# Mutating a minibinder against a bacterial 2'-5' RNA ligase family protein

The target is a bacterial 2'-5' RNA ligase family protein.

Target sequence: MESQQPESAIVIPVPEAEALVGAWRMRYDPVAEHGVPAHVTLLYPFCPPNGIDEALVEDLARVVAGFEPFDFELNGVSRFPLITWLVPSPAERFIAITEAIVACFPEFPPYCGRFDDIVPHLTVIHGHDRPDEYPAVDAEFRRRIAGHLPLKARAGEVQLMVSNADQTWSVEAKLALGTRR

Starting binder: MSFSYEDFRSSKAASRLLERLKERINELKRRLEEEGEDEEIEREIKRLERIYYFILDALGPYLEKQ

The two are predicted to dock like this:
């Protein structure tokens, strides 16, 4: 039996970042070319698209609605090996939403099954295709962005994204963060 | 190319998947250069690259572990 490919992701879009990082992402982050806007990933991989039904979306919406919209900043530039990313601060709200989603859907844990290793981030540059060039690209990005942080943003919506046969990603569901009851 | 969700259950398994993906992508790129086939090979490269970069991004916190 052929193993199933993980073609869905749960993200928080950060449209406030597009003016600052959009051109960089289009050149250096391949998922941008495939239709994924500037974002912070909450959970990937998530449910394969053929397993996404109304009940799953309703359950996910209920989990997300349990969190109030919140303000955050992109207040720094950090690295993983060959990866340049913007730091969303405070990170705790992003982590808490991921934990709640996984509690509802335990078959889709974060990588390594550990919540204490979750580091929310907004990726700008992947250097893995051009590792010799990456240090210069990272340095130029840092120089160009230095006067533009912190950047204020607000999280009010979670998006369930799926990949399509035409090799693009599209939004399967937009799930509002809720208000206090 | 196919894989299972077991490949995502540990950093070691996910790293092996990333290596397999990169090897396959590079193989397909070499074939495209050498043989001139472009539509099906290009589609598969794009599909595998989407998966590779989403996984790579998700593994970011663990990439500093040797």
């Amino acid at each position: 039996m052929e193993s199933q490919q993980p073609e869905s992701a749960i993200v928080i879009p950060v449209p406030e970042a597009e003016a600052l990082v959009g051109a960089w992402r289009m050149r250096y982050d391949p998922v941008a070319e495939h239709g994924v806007p500037a974002h912070v990933t909450l959970l990937y991989p998530f449910c394969p698209p053929n397993g996404i039904d109304e009940a799953l979306v309703e359950d996910l919406a209920r989990v997300v609605a349990g969190f109030e919209p919140f303000d955050f900043e992109l207040n720094g530039v950090s690295r993983f090996p060959l990866i340049t990313w913007l730091v969303p601060s405070p990170a705790e709200r992003f982590i808490a939403i991921t934990e709640a989603i996984v509690a509802c859907f335990p078959e889709f844990p974060p990588y390594c099954g550990r919540f204490d290793d979750i580091v929310p981030h907004l990726t700008v540059i992947h250097g893995h295709d051009r590792p010799d060039e990456y240090p210069a690209v990272d340095a130029e990005f840092r120089r160009r962005i230095a006067g533009h942080l912190p950047l204020k943003a607000r999280a009010g919506e979670v998006q369930l994204m799926v990949s399509n046969a035409d090799q693009t990603w599209s939004v399967e569901a937009k799930l509002a963060l809720g208000t206090r009851r | 190319m196919s894989f299972s969700y077991e490949d995502f259950r540990s950093s070691k398994a996910a790293s092996r998947l990333l290596e397999r993906l990169k090897e396959r992508i590079n193989e397909l790129k070499r074939r495209l250069e050498e043989e001139g086939e472009d539509e099906e090979i290009e589609r598969e490269i794009k599909r595998l690259e989407r998966i590779y970069y989403f996984i790579l991004d998700a593994l970011g916190p663990y990439l500093e572990k040797q």

Every structure and outcome here is a computational prediction, and none has been confirmed by experiment.

## Arg9Tyr + Tyr53Phe + Leu59Asp

In the binder's first helix, Arg9 rests against target Pro109. In its third, Tyr53 hydrogen-bonds to target Asp129 and Leu59 contacts target Tyr111. What happens when all three change?

Result: Computed binding falls sharply, with no reliable pose. Losing a hydrogen bond and putting a charge against an aromatic ring may both contribute.

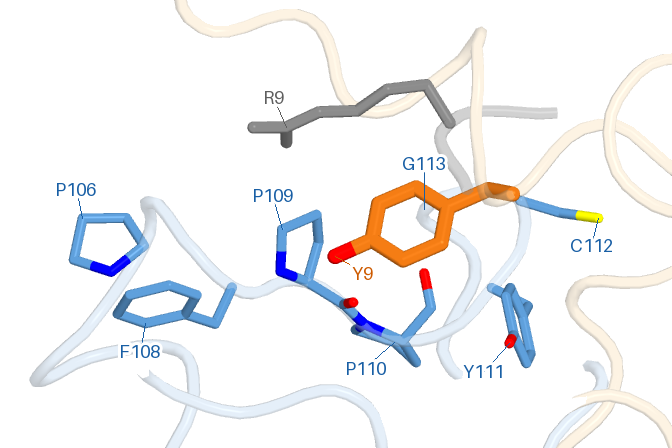
Arg9Tyr, with the old side chain gray, the new one orange, and target residues including Pro109 and Tyr111 blue. In every panel, a dashed line is a polar contact in that particular model; the discussion ignores those that don't recur across predictions.

## Ala14Leu + Lys46Glu + Arg47Glu

Binder Ala14, in the second helix, has no steady target contact. In the third, Lys46 touches target His34 and Gln167, while Arg47 hydrogen-bonds to target Gln5. How do a leucine and two charge reversals fare?

Result: This mutant is expected to be a much weaker binder, and its placement is uncertain. The glutamates may be repelled by acidic target residues such as Glu7.

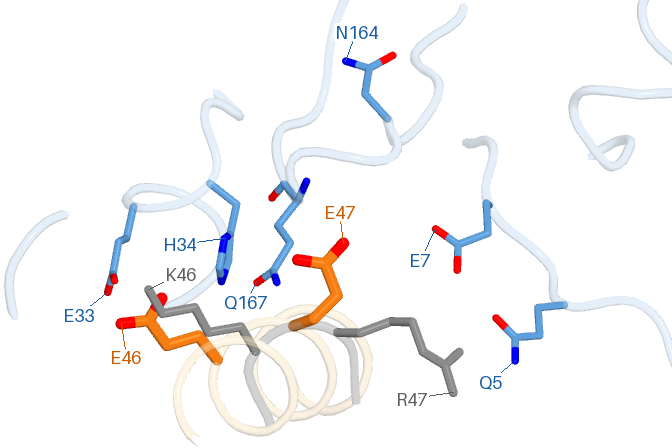
Lys46Glu + Arg47Glu with target Gln5, Glu7, His34 and Gln167.

## Phe8Tyr

Phe8, in the binder's first helix, lies against target Pro6, Pro45 and Tyr111. What does adding a hydroxyl do?

Result: Computed binding goes up, and this mutant becomes the parent sequence. Tyr8 contacts target Tyr44 and Pro45. Elsewhere, binder Ile55 gains contact with target Tyr44, and binder Glu49 no longer sits near the like-charged target Asp129. The benefit may come from this wider adjustment.

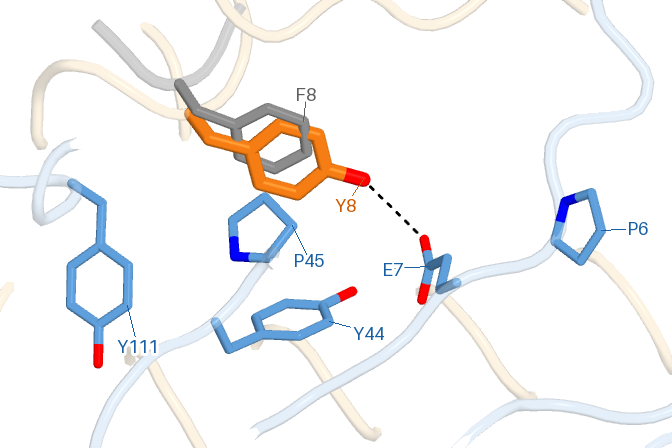
Phe8Tyr with target Pro6, Tyr44, Pro45 and Tyr111.

## Ser2Val + Phe3Tyr + Ile51Gly

Ser2 and Phe3, in the binder's opening loop, only brush the target's N-terminal residues. Ile51, in the third helix, leans on target Glu7. How does the design respond to replacing them?

Result: Computed binding drops steeply, leaving no dependable pose. Glycine removes a packing side chain and tends to loosen helices, a plausible cause that cannot be separated from the loop mutations.

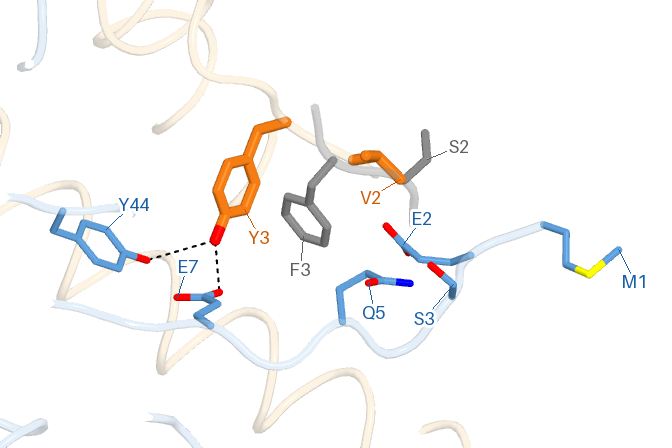
Ser2Val + Phe3Tyr with target Glu2, Ser3 and Gln5.

## Arg43Thr + Arg47Phe + Ala58Ile

Along the binder's third helix, Arg43 has no steady partner, Arg47 touches target Gln167, and Ala58 sits against target Thr41 and Tyr44. Does a more hydrophobic helix suit this surface?

Result: A far weaker binder is expected, with no trustworthy placement. Isoleucine may crowd the alanine's site, and losing positive charge could also matter.

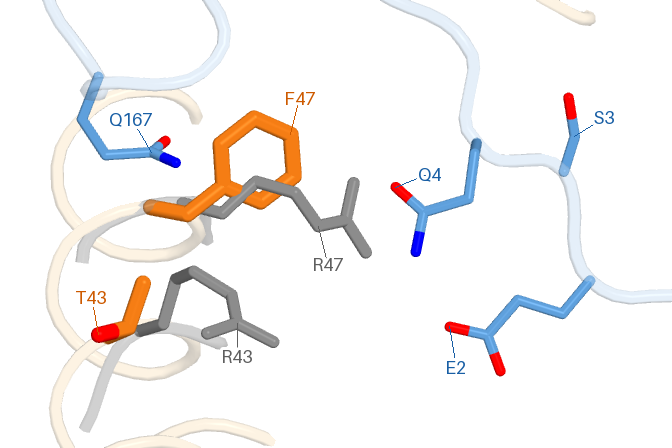
Arg43Thr + Arg47Phe with target Gln4 and Gln167.

## Asp57Leu

Binder Asp57, in the third helix, hydrogen-bonds to target His126 and, through its backbone, to target His121 and Thr123. It also lies near the like-charged target Asp29. What if it becomes leucine?

Result: Computed binding goes down sharply, and no clear pose emerges. Keeping a polar partner for the target's histidines probably matters more than relieving charge repulsion.

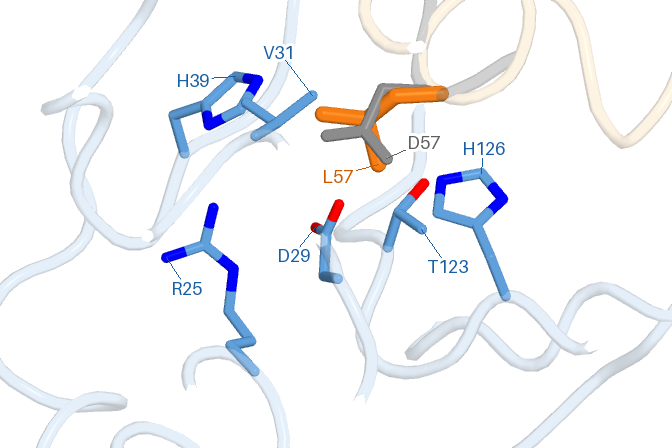
Asp57Leu with target Asp29, His39, Thr123 and His126.

## Ile51Glu

Binder Ile51 rests against target Glu7. How does glutamate behave in its place?

Result: The mutant is expected to be a much weaker binder and cannot be placed reliably. A negative charge facing target Glu7 is a likely problem, as is the loss of isoleucine's packing, which the earlier glycine mutant shares.

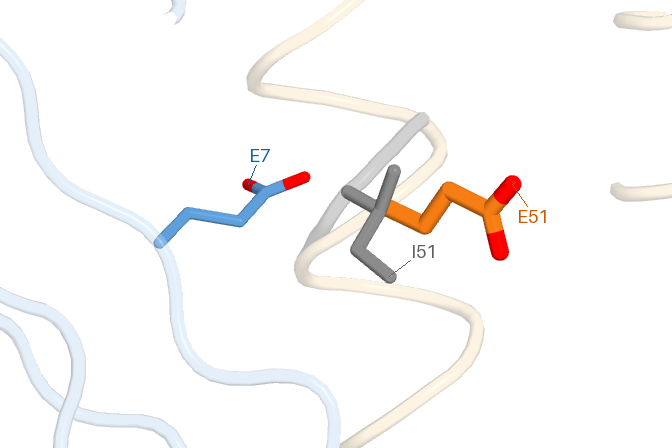
Ile51Glu with target Glu7.

## Asp57Tyr

Besides making hydrogen bonds, binder Asp57 fits against target Val31 and Thr123. Tyrosine offers a ring and a hydroxyl. Which way does the prediction move?

Result: Computed binding falls a long way, with no settled pose. Both leucine and tyrosine fare poorly, suggesting that this site needs a compact, polar side chain.

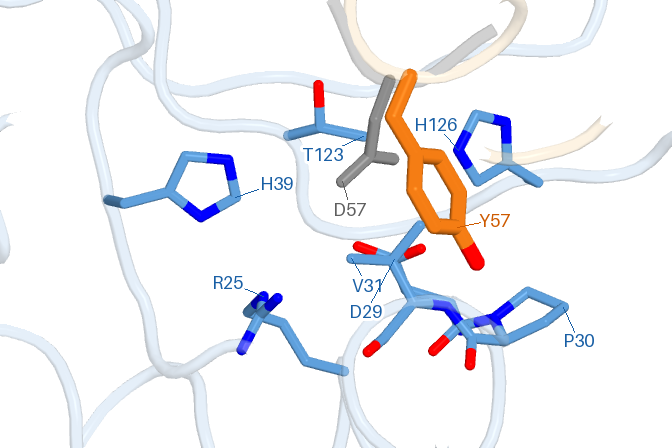
Asp57Tyr with target Val31, His39, Thr123 and His126.

## Arg9Met + Ser10Thr

Binder Arg9 grazes target Pro109 and Cys112, and Ser10, in the following loop, grazes target Tyr111. What comes of changing this pair?

Result: A much weaker binder is expected, and its pose is unresolved. Such light contacts do not explain a loss this large.

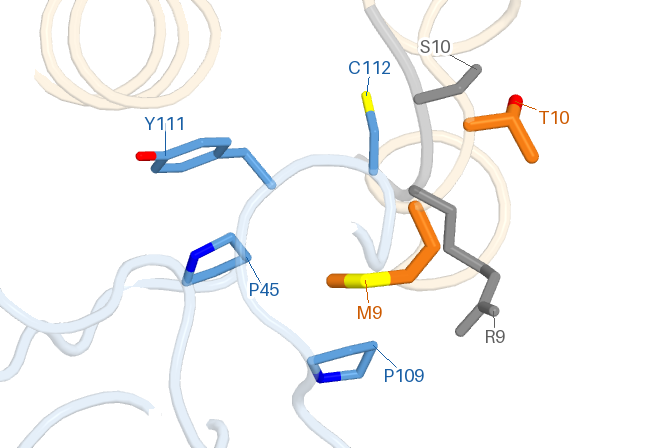
Arg9Met + Ser10Thr with target Pro109, Tyr111 and Cys112.

## Ala58Leu

The methyl group of binder Ala58 meets target Thr41 and Tyr44. What does a larger hydrophobic side chain do here?

Result: Computed binding drops heavily, leaving no credible pose. The space probably fits only a small residue, which agrees with the earlier mutant containing Ala58Ile.

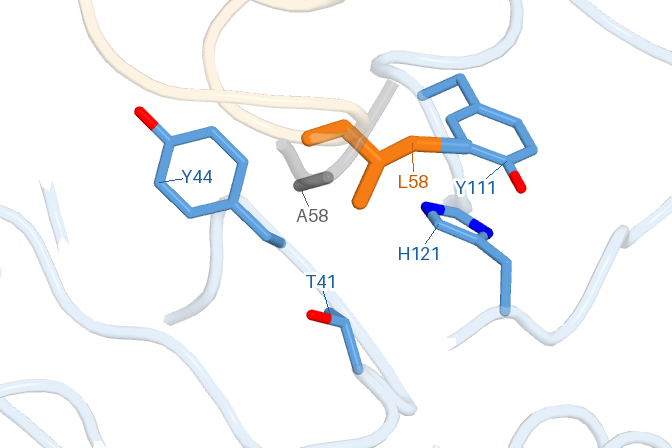
Ala58Leu with target Thr41, Tyr44, Tyr111 and His121.

## Ser2Asn + Tyr53Pro + Ala58Ile

Binder Ser2 skims the target's N-terminus. Tyr53 lies against target Pro30 and His126 and hydrogen-bonds to target Asp129, while Ala58 contacts target Thr41 and Tyr44. How does this combination fare?

Result: It is expected to be a far weaker binder, with uncertain placement. Proline removes the aromatic ring and may kink the third helix, while isoleucine may again be too bulky.

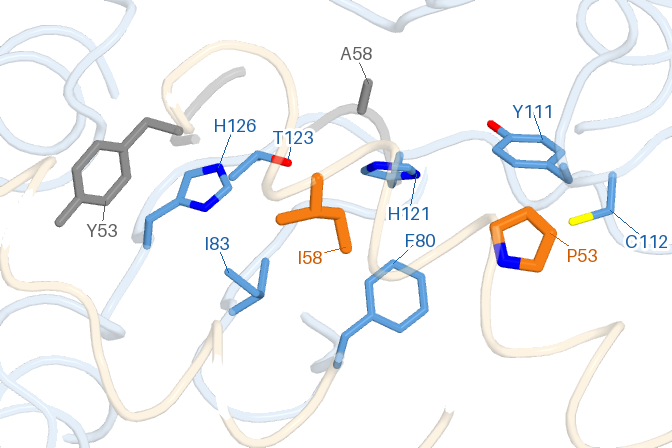
Tyr53Pro + Ala58Ile with target Tyr111, His121, Thr123 and His126.

## Tyr5Asn

Tyr5, in the binder's first helix, nestles against target Pro45 and Phe108. What follows from swapping its ring for a small amide?

Result: Computed binding goes down. Asn5 makes only glancing contact with target Glu107 and Phe108, so it is probably too short and polar to cover this hydrophobic patch.

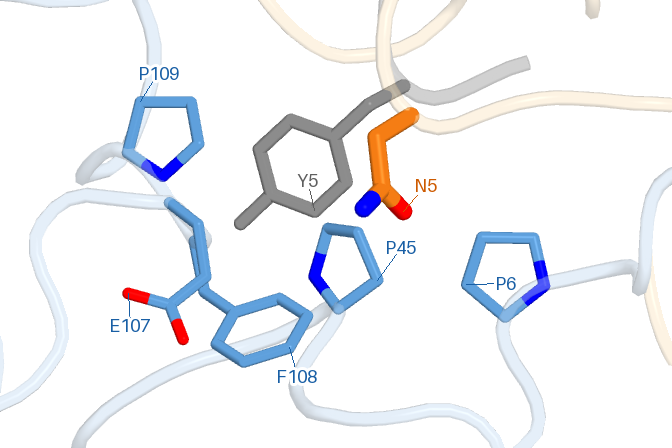
Tyr5Asn with target Pro45, Glu107 and Phe108.

## Ser11Pro + Ala14Leu + Leu32Val

These residues all belong to the binder's second helix, and none steadily touches the target. Does changing them matter?

Result: A stronger binder is expected, and all three mutations join Phe8Tyr in the parent sequence. Pro11 and Leu14 now contact target Cys112, while Val32 still has no steady partner. Binder Phe3 and Tyr5 also gain backbone hydrogen bonds to the target's N-terminal segment. Hydrophobic cover for target Cys112 may help, though no single mutation can be credited.

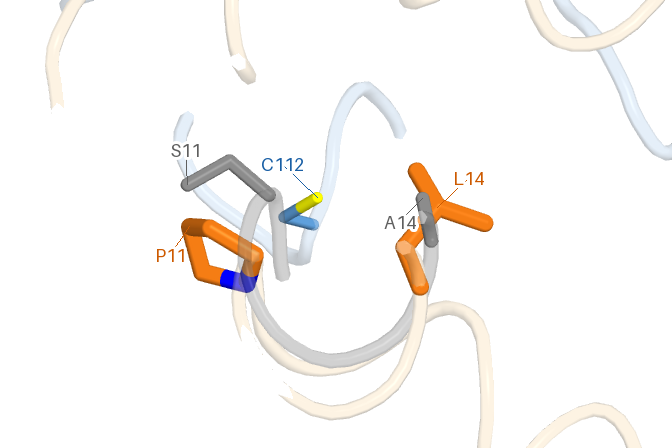
Ser11Pro + Ala14Leu with target Cys112.

## Tyr8Phe + Glu19Asp

Binder Tyr8 now touches target Pro6, Tyr44 and Pro45 and hydrogen-bonds to that tyrosine. Glu19, in the second helix, has no steady target contact. What happens when phenylalanine returns and the acid is shortened?

Result: Computed binding rises, making this the new parent sequence. Phe8 stays against target Pro6 and Pro45, and its backbone hydrogen-bonds to that of target Cys112. Binder Arg50 gains a hydrogen bond to the backbone of target Asn164. Since tyrosine is favored in the starting design, the preference at position 8 may depend on the second helix, or Glu19Asp may supply the gain.

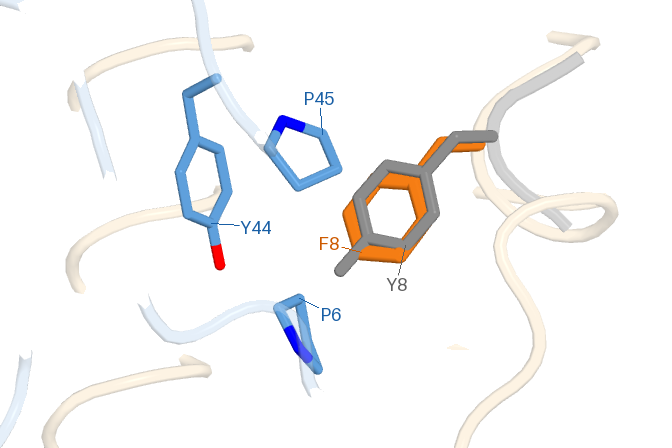
Tyr8Phe with target Pro6, Tyr44 and Pro45.

## Asp57Tyr in the current parent sequence

Binder Asp57 now hydrogen-bonds to target His39, while still touching target Val31 and Thr123. How does tyrosine fare in this setting?

Result: Computed binding again plunges, without a reliable pose. The ring probably cannot fit this polar site in either background.

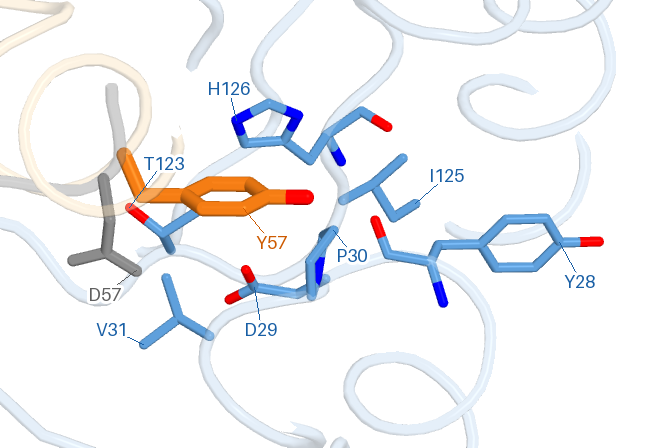
Asp57Tyr with target Asp29, Val31, Thr123 and His126.

## What this target wants from a binder

The best design carries Ser11Pro + Ala14Leu + Glu19Asp + Leu32Val, with Phe8 restored, and is expected to be a much stronger binder than the starting design.

Final binder: MSFSYEDFRSPKALSRLLDRLKERINELKRRVEEEGEDEEIEREIKRLERIYYFILDALGPYLEKQ

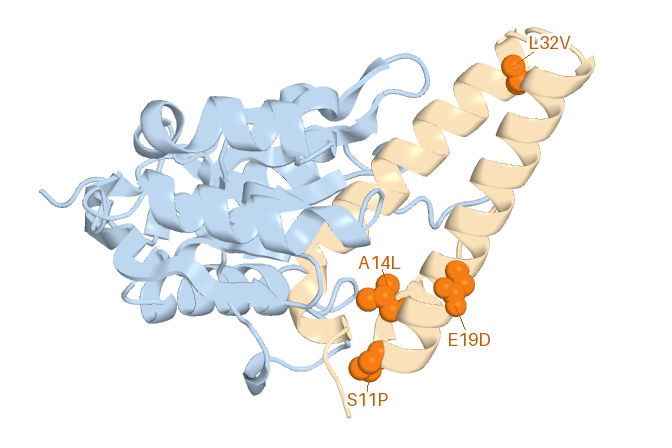
The final complex, with the target pale blue, the binder pale orange, and side chains that differ from the start as orange spheres.

The predictions favor an intact third helix as the core of the interface. Single mutations give the clearest guidance: keep a compact, polar Asp57 near the target's histidines, a small Ala58 against target Thr41 and Tyr44, and an uncharged Ile51 beside target Glu7. Modelled contacts also support aromatic residues at binder positions 53 and 54, the latter against target Val31, Tyr44 and Trp169. Binder Arg47 forms a salt bridge with target Glu7, and Arg50 hydrogen-bonds around target Ser163, though none of these four positions is tested alone.

Beside this core, the predictions favor aromatic residues at binder positions 5 and 8, around target Pro6 and Pro45, and the combination that brings binder Pro11 and Leu14 toward target Cys112. They disfavor bulk at binder positions 57 and 58 and acidic residues facing target Glu7. With less certainty, because these mutations come in groups, they also disfavor replacing binder Arg9 or putting glycine or proline in the middle of the third helix.